A minibinder against a Bacillota LPXTG cell wall anchor domain-containing protein

A tryptophan on a target strand marks this site, offering both a broad aromatic face and a ring NH that can donate a hydrogen bond. It belongs to an LPXTG cell wall anchor domain-containing protein from Bacillota, paired here with an 85-residue minibinder. All structures and outcomes below are model predictions, and experiments might show otherwise.

Target sequence, possibly only part of the protein: MVSSDLSSEEKENTAVIAHLTGTPTVADCFYKESDNGYHVITKLDKGSLAIDTSFDPTPCAKAITDFTDNDILVSLQNNASQGVVWVEGIEHPTFSWDLTNRLADYTAVNVALDKVPQDISVYTDETVSVLKQAIDSVDTSLSAAEQSKVDAMAQAIEDAITALQYKDADYTKVDAAIAKANALNKDNYKDFTGVEAAVNAVTRGKNITEQTEVDAMAQAIEDAITALQYKDADYTKVDAAIAKANALNKNDYKDFSGVETAVKAVVRGKNITEQSEVDKMAKAIEDAIAALEKKPASTKLGTSDKSPQTGDSSNLVLWISLLFASGGAAIGTTVVSRKKKYNVSSKI

Starting binder: SDDVVVLMPLPGSNITVGDFEYALMAPSPDRLLIAARRIGAPEPVEIDVEVDDDGDLHVTSNDDDFDRFDIVIARDGDAWPVLFR

Modelled complex:
Amino acid sequence: MVSSDLSSEEKENTAVIAHLTGTPTVADCFYKESDNGYHVITKLDKGSLAIDTSFDPTPCAKAITDFTDNDILVSLQNNASQGVVWVEGIEHPTFSWDLTNRLADYTAVNVALDKVPQDISVYTDETVSVLKQAIDSVDTSLSAAEQSKVDAMAQAIEDAITALQYKDADYTKVDAAIAKANALNKDNYKDFTGVEAAVNAVTRGKNITEQTEVDAMAQAIEDAITALQYKDADYTKVDAAIAKANALNKNDYKDFSGVETAVKAVVRGKNITEQSEVDKMAKAIEDAIAALEKKPASTKLGTSDKSPQTGDSSNLVLWISLLFASGGAAIGTTVVSRKKKYNVSSKI
Amino acid sequence: SDDVVVLMPLPGSNITVGDFEYALMAPSPDRLLIAARRIGAPEPVEIDVEVDDDGDLHVTSNDDDFDRFDIVIARDGDAWPVLFR
């Protein structure tokens, strides 16, 4: 057993070679560089260490300031006949059996980290927060003796990734389109079933990755609303008024032009929202009929017979003039094909 | 025989003396590790030296016959003078 009393600074320097007899080979004596000029090679003399200034350590010993430099580990491995003896340590190279200083195996942690999705904005803040906490809890400086802690960190990351949940899709556009459909009076339209079908086709509970499908549902409702066509106005009263006018003999009246003007003023093809305008057309014809004055009888003018245009009426025959089954108003109904421009050029 | 003394081997040294190969390092002031092998042996002998609570050296190994290596181990303060013969 050899013993010496070294200063604290001398003891901080590593790998001192002393008293070489024969032909030993020494390699990779790495030692901590000292600012105080401490000699790294000492000579054993009578059980005490002495500094040997005659020995050049350069071929076999090297001062190091950074023991985490991989070149040191590689040199130790290459110059040892069994390079597997030297392994990475927490602060410096060590042996494979030195569990408290050997760095833990972080392979599982690195594999777990590689699984983290690149786009985390699609996941709920709650599930992302758990994942961030698991990642932030990783300690990269644990020893092999603590391998179970390292494995638990990897598992926590894996579990947090599996627990990620997508955000819900935004249904605002769908809700607005449904509200727009619900505000319509379906009784005004020829066929409201397209709107009802589009609304009934809405599916809820989609997540943010399905937003395009959700937006397409809203667009389908909007397109169905745009395709709606109003019901035609009811011209029954107009047709009846025209038939009543056509049953009259215009030659029996002083001025039939008001009735003719009112009939000619009829406009076809109005829709149900214009029903009051249609009803006004019928009333205008009825009012023109009611304003008619009969001509006086030309052959029955006793003492007042010199004025054939002045009617002193014995026109009971004209008053009794009867119904001509004139279908003119019913025949006069022309159906104009309405082409509504469908939204056929809208692409998704 | 060849005599080699290594002090404060941090991170360590690789040493060949005669037919024997050694690697040593001190991971802490209280511990010294030596890998010892006769040239041609398939595996090194692992020698673990700890300073116990009383300041005495406690040596363990994965090979009960580790004394076949001619190694003298001492502690001097924080230094590990080790003599290989």

Initially, binder Ala23, Met25, Leu33, Ala35 and Glu46 cover an aromatic patch formed by that tryptophan, Trp86, with target Phe95 and Trp97. Binder residues 12 to 16 run along target residues 25 to 30, held by backbone hydrogen bonds. Each mutant is made from, and compared with, the incumbent, the best design so far.

1. V6L leaves the ranking about the same. Binder Val6, in the first strand, only grazes target Val16, and leucine adds an equally faint touch on Ile17. The longer side chain apparently finds little to bury, and the starting design remains the incumbent.

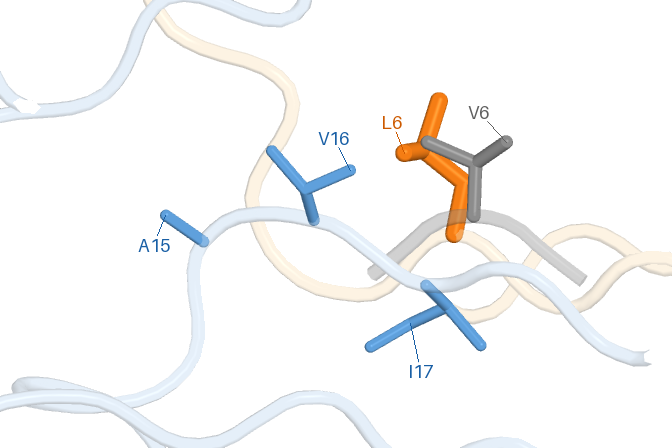
V6L near target Ala15, Val16 and Ile17, with the old side chain gray, the new one orange and target residues blue. Each close-up shows one of several predicted models, with close polar atoms joined by dashes; the text follows the consensus of the predictions, so the two can differ.

2. R37V+E43I+E46Y is predicted to destabilize the complex. In the fourth strand, binder Arg37 hydrogen-bonds to target Ser81 and lies against Gln82, whereas the short, nonpolar valine scarcely reaches Ser81 and Val84. Binder position 43 has no lasting contact either way, and Tyr46 meets target Trp97 as the glutamate does. Losing the arginine's contacts is a plausible cause, though it is not tested alone. The mutant is dropped.

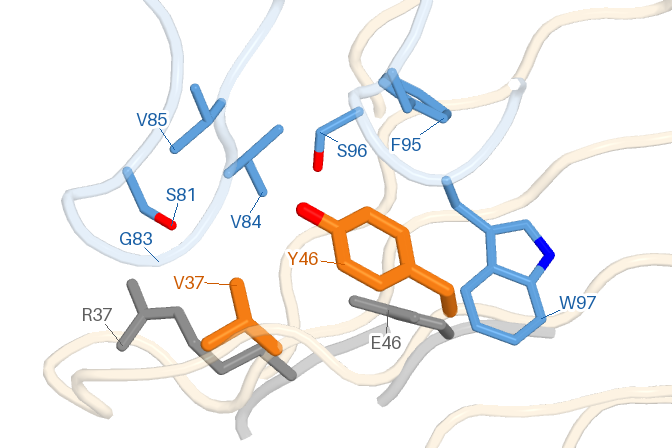
E46Y and R37V with target Ser81, Val84, Phe95 and Trp97.

3. With P9V, computed binding is essentially unchanged. Neither residue at this binder loop position engages the target steadily, and elsewhere binder Val4 trades target Leu20 for His19. Proline stays.

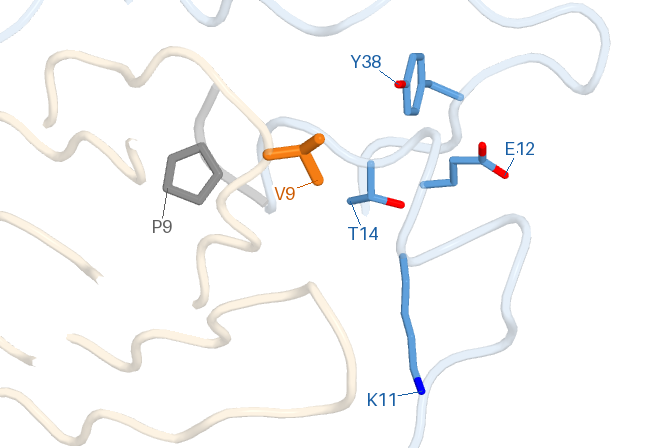
P9V near target Lys11, Glu12, Thr14 and Tyr38, with the old binder superimposed on the new pose.

4. N14Q+A35G+E43Y ranks far lower and is discarded. In the incumbent, the loop residue Asn14 pairs its backbone with target Ala27, hydrogen-bonds to Trp86 and the Leu76 backbone, and nestles against Asn79 and Ala80. Binder Ala35 rests on target Trp97, while binder Glu43 has no steady partner. The mutant cannot be placed reliably, so its contacts are unknown. Glutamine may overreach the asparagine's polar niche, and glycine may loosen the fourth strand, but the effects cannot be separated.

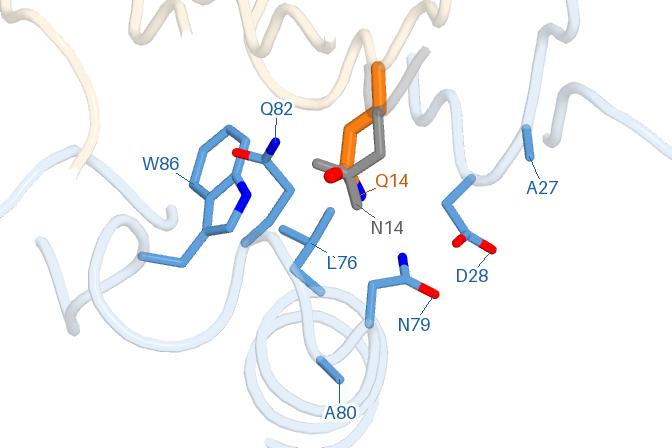
N14Q among target Ala27, Leu76, Asn79, Ala80 and Trp86.

5. Computed binding goes down with L33G. Binder Leu33, in the fourth strand, lies against target Phe95 and Asp98, and without it the binder's position becomes uncertain. Glycine has no side chain and is a poor strand former, so both packing and sheet stability may suffer. Leucine is retained.

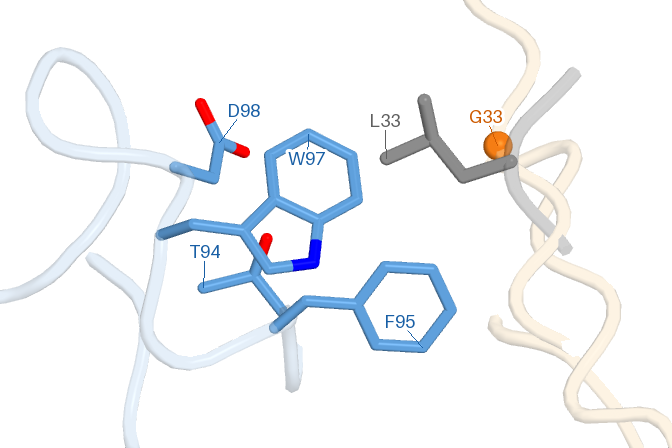
L33G beside target Thr94, Phe95, Trp97 and Asp98.

6. V5E is predicted to stabilize the complex. Binder Val5, in the first strand, merely brushes target Ile17 and Ala18. Glutamate contacts target Met1, Ser3 and Ile17, hydrogen-bonds to the Ser3 side chain and the backbone of Val2 and Ser3, and pairs its own backbone with Ile17. A carboxylate can accept hydrogen bonds where valine's side chain cannot, which probably helps engage the target's amino terminus. This mutant becomes the incumbent.

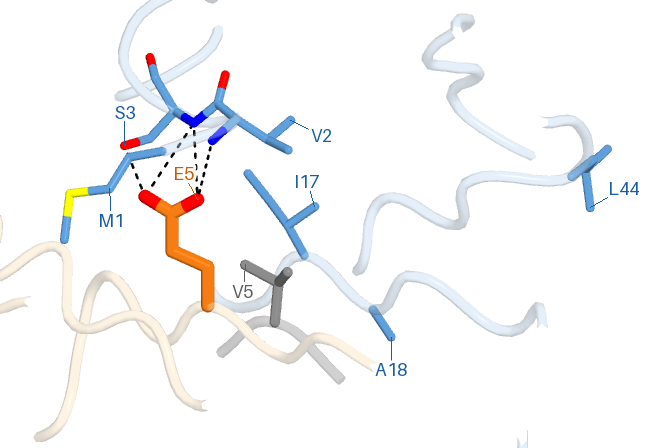
V5E with target Met1, Val2, Ser3, Ile17 and Ala18.

7. The modelled interface improves with L7E+G12L+M25A. In the binder loop, Leu12 keeps glycine's backbone bond to target Phe30 and adds packing against Phe67, Leu76, Trp86 and Pro93. In the third strand, binder Ala25 still covers target Trp86 and Phe95 but gives up Thr94. Binder Glu7 loses leucine's packing and its backbone bond to target Ala15, only skimming Ser34 and Tyr38. Hydrophobic burial of Leu12 is an attractive explanation, although the pose shifts and no mutation is isolated. All three carry forward.

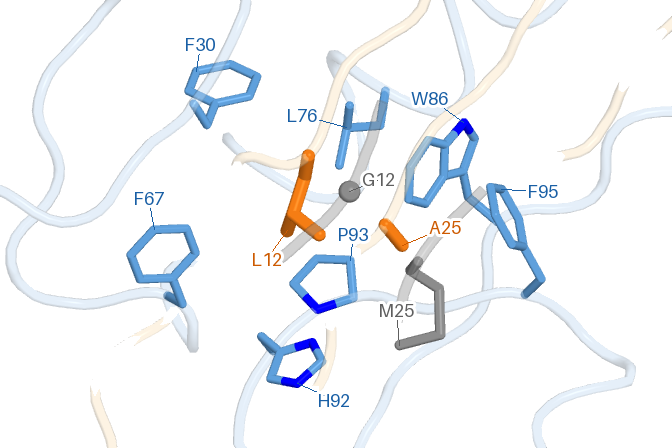
G12L and M25A with target Phe30, Phe67, Leu76, Trp86, Pro93 and Phe95.

8. A25Y+A74D+A79V ranks about level with the incumbent. In a shifted pose, binder Tyr25 keeps the aromatic contacts and hydrogen-bonds to target Thr94, Asp98 and Asn101. In the binder's loops, Asp74 exchanges target Leu6 for Ser4 and a salt bridge with Lys11, while Val79 loses target Tyr38. The added polar contacts bring no net gain, perhaps because they only repay lost packing and the cost of shedding water. The incumbent stands.

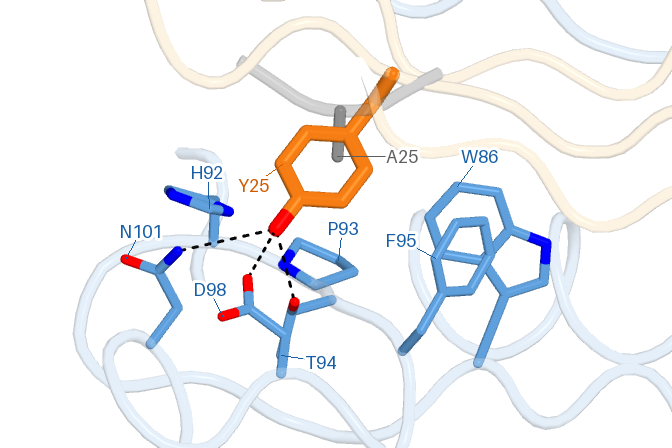
A25Y with target Trp86, His92, Thr94, Phe95, Asp98 and Asn101.

9. Computed binding goes up with A23D+V72E. Binder Ala23, in the third strand, touches target Trp86 and Phe95. Aspartate preserves both contacts, adds Val84, and hydrogen-bonds to Trp86 and to the backbone and side chain of Ser81. Binder position 72, in the seventh strand, lets go of target Leu6. The pose shifts again: binder Asp2 engages target Thr23 and Pro24, while binder Leu12 leaves target Phe30, Phe67 and Leu76. A short carboxylate seems well matched to the donors beside the aromatic patch, though V72E may contribute. Both mutations are kept.

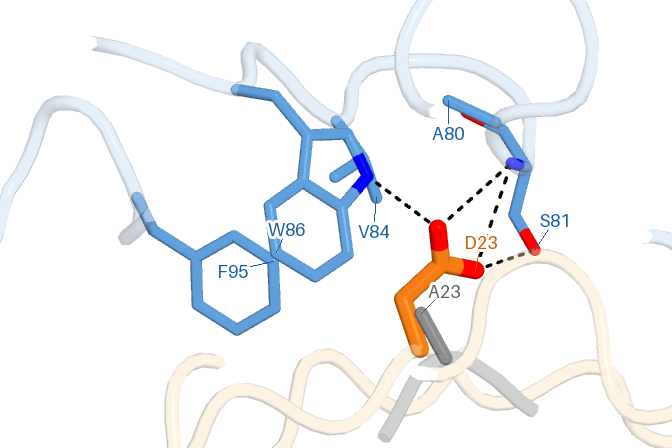
A23D with target Ala80, Ser81, Val84, Trp86 and Phe95.

10. A26V+L33V makes the modelled interface deteriorate sharply. Binder loop position 26 keeps its backbone bond to target His92, and position 33 keeps target Phe95 while exchanging Asp98 for Trp97. Farther away, the salt bridge from binder Asp2 to target Lys46 disappears, as does the backbone bond from binder Ser13 to target Ala27. The modest local changes do not explain so large a fall. Neither mutation is adopted.

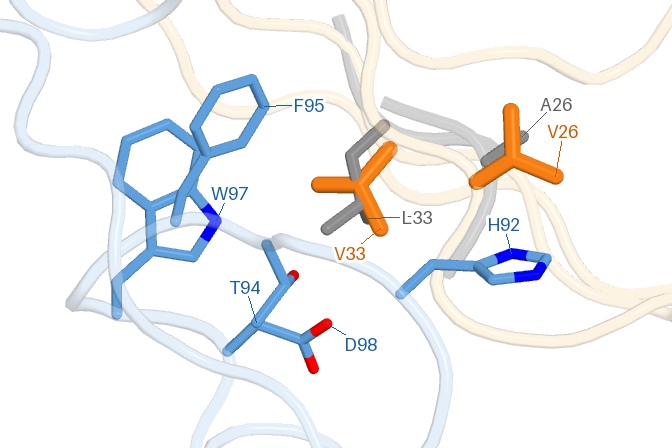
L33V and A26V with target His92, Phe95, Trp97 and Asp98.

11. L10E+D23E+L83K is predicted to destabilize the complex severely. The binder loop residue Leu10 sits against target Ile17, Cys29 and Tyr31, whereas glutamate forfeits that packing and approaches the like charge of target Glu91. Binder Glu23 retains aspartate's hydrogen bonds, and position 83 loses only a glancing touch on target Met1. Placing a charge at a hydrophobic contact is thus the likeliest cause, although the longer side chain at 23 could also displace the binder, whose Pro11 leaves target Phe67 and Trp86. The incumbent is unchanged.

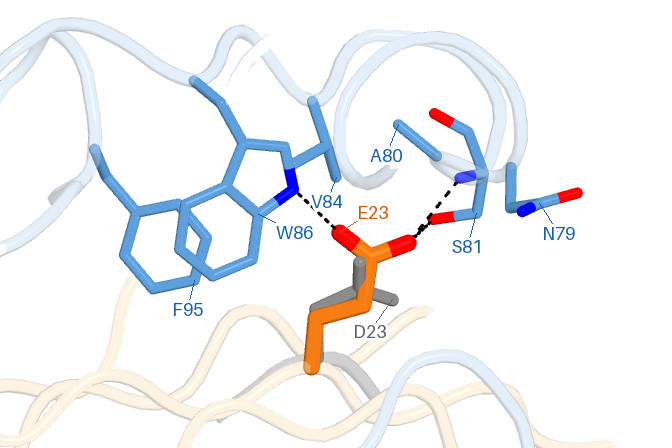
D23E with target Ala80, Ser81, Val84, Trp86 and Phe95.

12. S13K ranks lower. In the incumbent's loop, Ser13 pairs its backbone with target Ala27 and Asp28 and fits against Leu76, Asn79 and Trp86. Lysine hydrogen-bonds to the backbone of target Leu76 and Asn79 but sacrifices the pairing and the Trp86 contact. A small residue probably lets the two main chains approach closely, and serine stays.

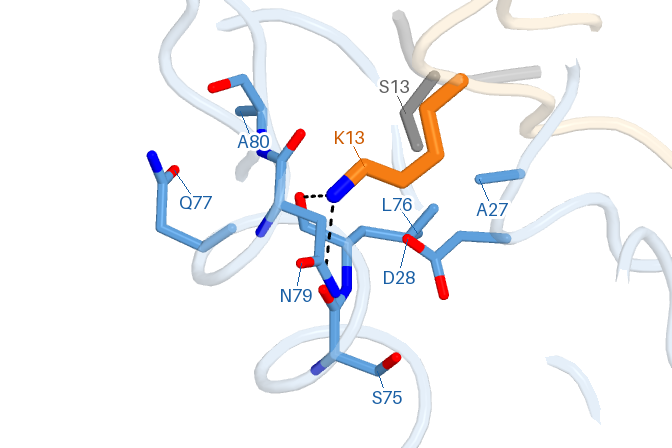
S13K with target Ala27, Asp28, Leu76 and Asn79.

13. With M8V+E46R, computed binding goes down. The binder loop residue Met8 forms a backbone bond with target Ile17 and packs against Ile17 and His39, while valine makes only marginal contact with Ala15 and Val16. Binder position 46, in the fifth strand, stays on target Trp97 despite the charge reversal. This points tentatively to position 8, though binder Asp2 also loses contacts. The pair is set aside.

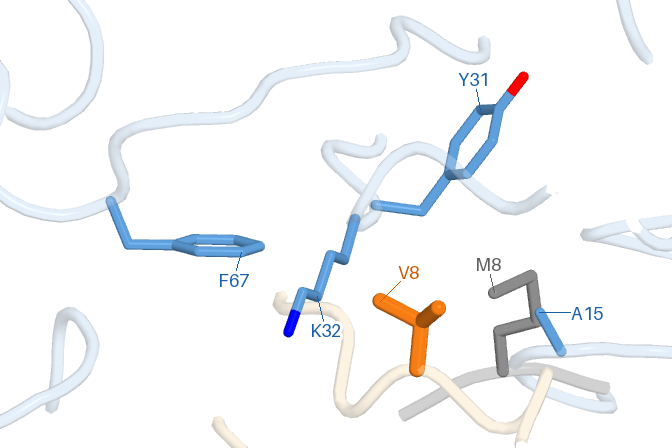
M8V near target Ala15, Tyr31, Lys32 and Phe67, with the old binder superimposed on the new pose.

14. I15R+P81R ranks far lower and is not kept. Binder Ile15, in the second strand, rests on target Val26. Arginine instead hydrogen-bonds to the backbone of target Thr25 and Ala27, the pose shifts, and binder Asp2 leaves target Thr23 and Pro24. Binder loop position 81 has no steady contact in either form. Lost nonpolar packing may be responsible, though replacing the proline could also disturb the binder's fold.

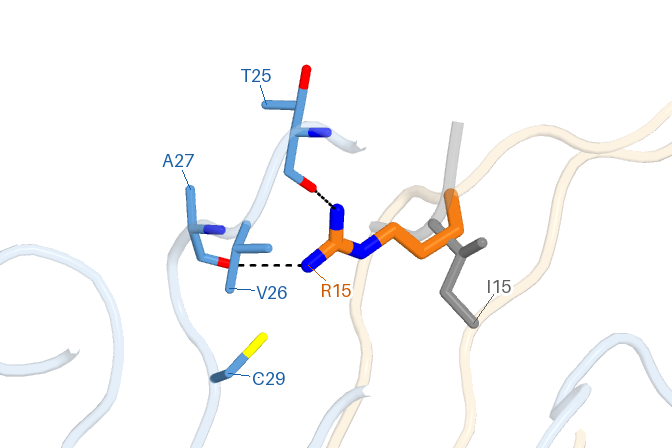
I15R with target Thr25, Val26, Ala27 and Cys29.

The best design overall is mutant 9, which carries V5E+L7E+G12L+A23D+M25A+V72E. It ranks far higher than the start, and its interface is predicted with confidence.

Final binder: SDDVEVEMPLPLSNITVGDFEYDLAAPSPDRLLIAARRIGAPEPVEIDVEVDDDGDLHVTSNDDDFDRFDIEIARDGDAWPVLFR

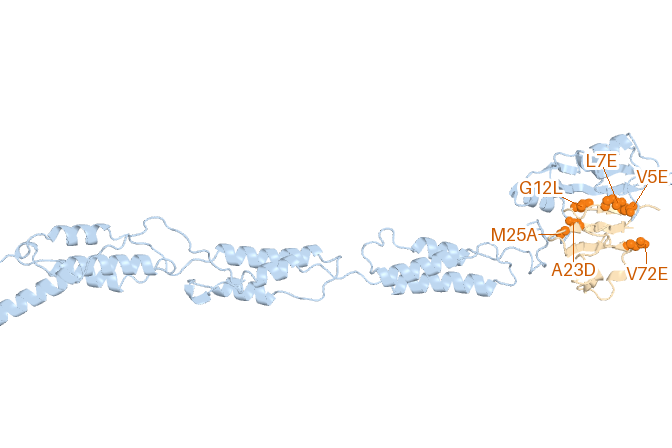
The final complex, with the target pale blue, the binder pale orange and side chains that differ from the start as orange spheres.

The predictions favor a binder that covers the aromatic patch while satisfying its polar rim. Binder Asp23 hydrogen-bonds to target Ser81 and Trp86, and the nonpolar binder residues Ala25, Leu33 and Ala35 cover target Trp86, Phe95 and Trp97. Position 25 also appears to accommodate tyrosine. At the edge, binder Arg31 forms a salt bridge with target Asp98, and binder Arg37 reaches target Gln82.

They also favor extensive backbone pairing along target residues 17 to 28. Binder Glu5 and Glu7 end up bonding through their main chains, so the side-chain bonds first seen for Glu5 are not a fixed requirement. Along this stretch, the preferred binder has hydrophobic residues at 8, 10 and 15, a small one at 13, asparagine at 14, and an acid at 2 facing target Lys46.

The clearest things to avoid in the binder are glycine at 33 and lysine at 13, each tested alone. Combined mutations argue less directly against charges at 10 and 15, valine at 8, 26, 33 or 37, glycine at 35, and longer side chains at 14 and 23.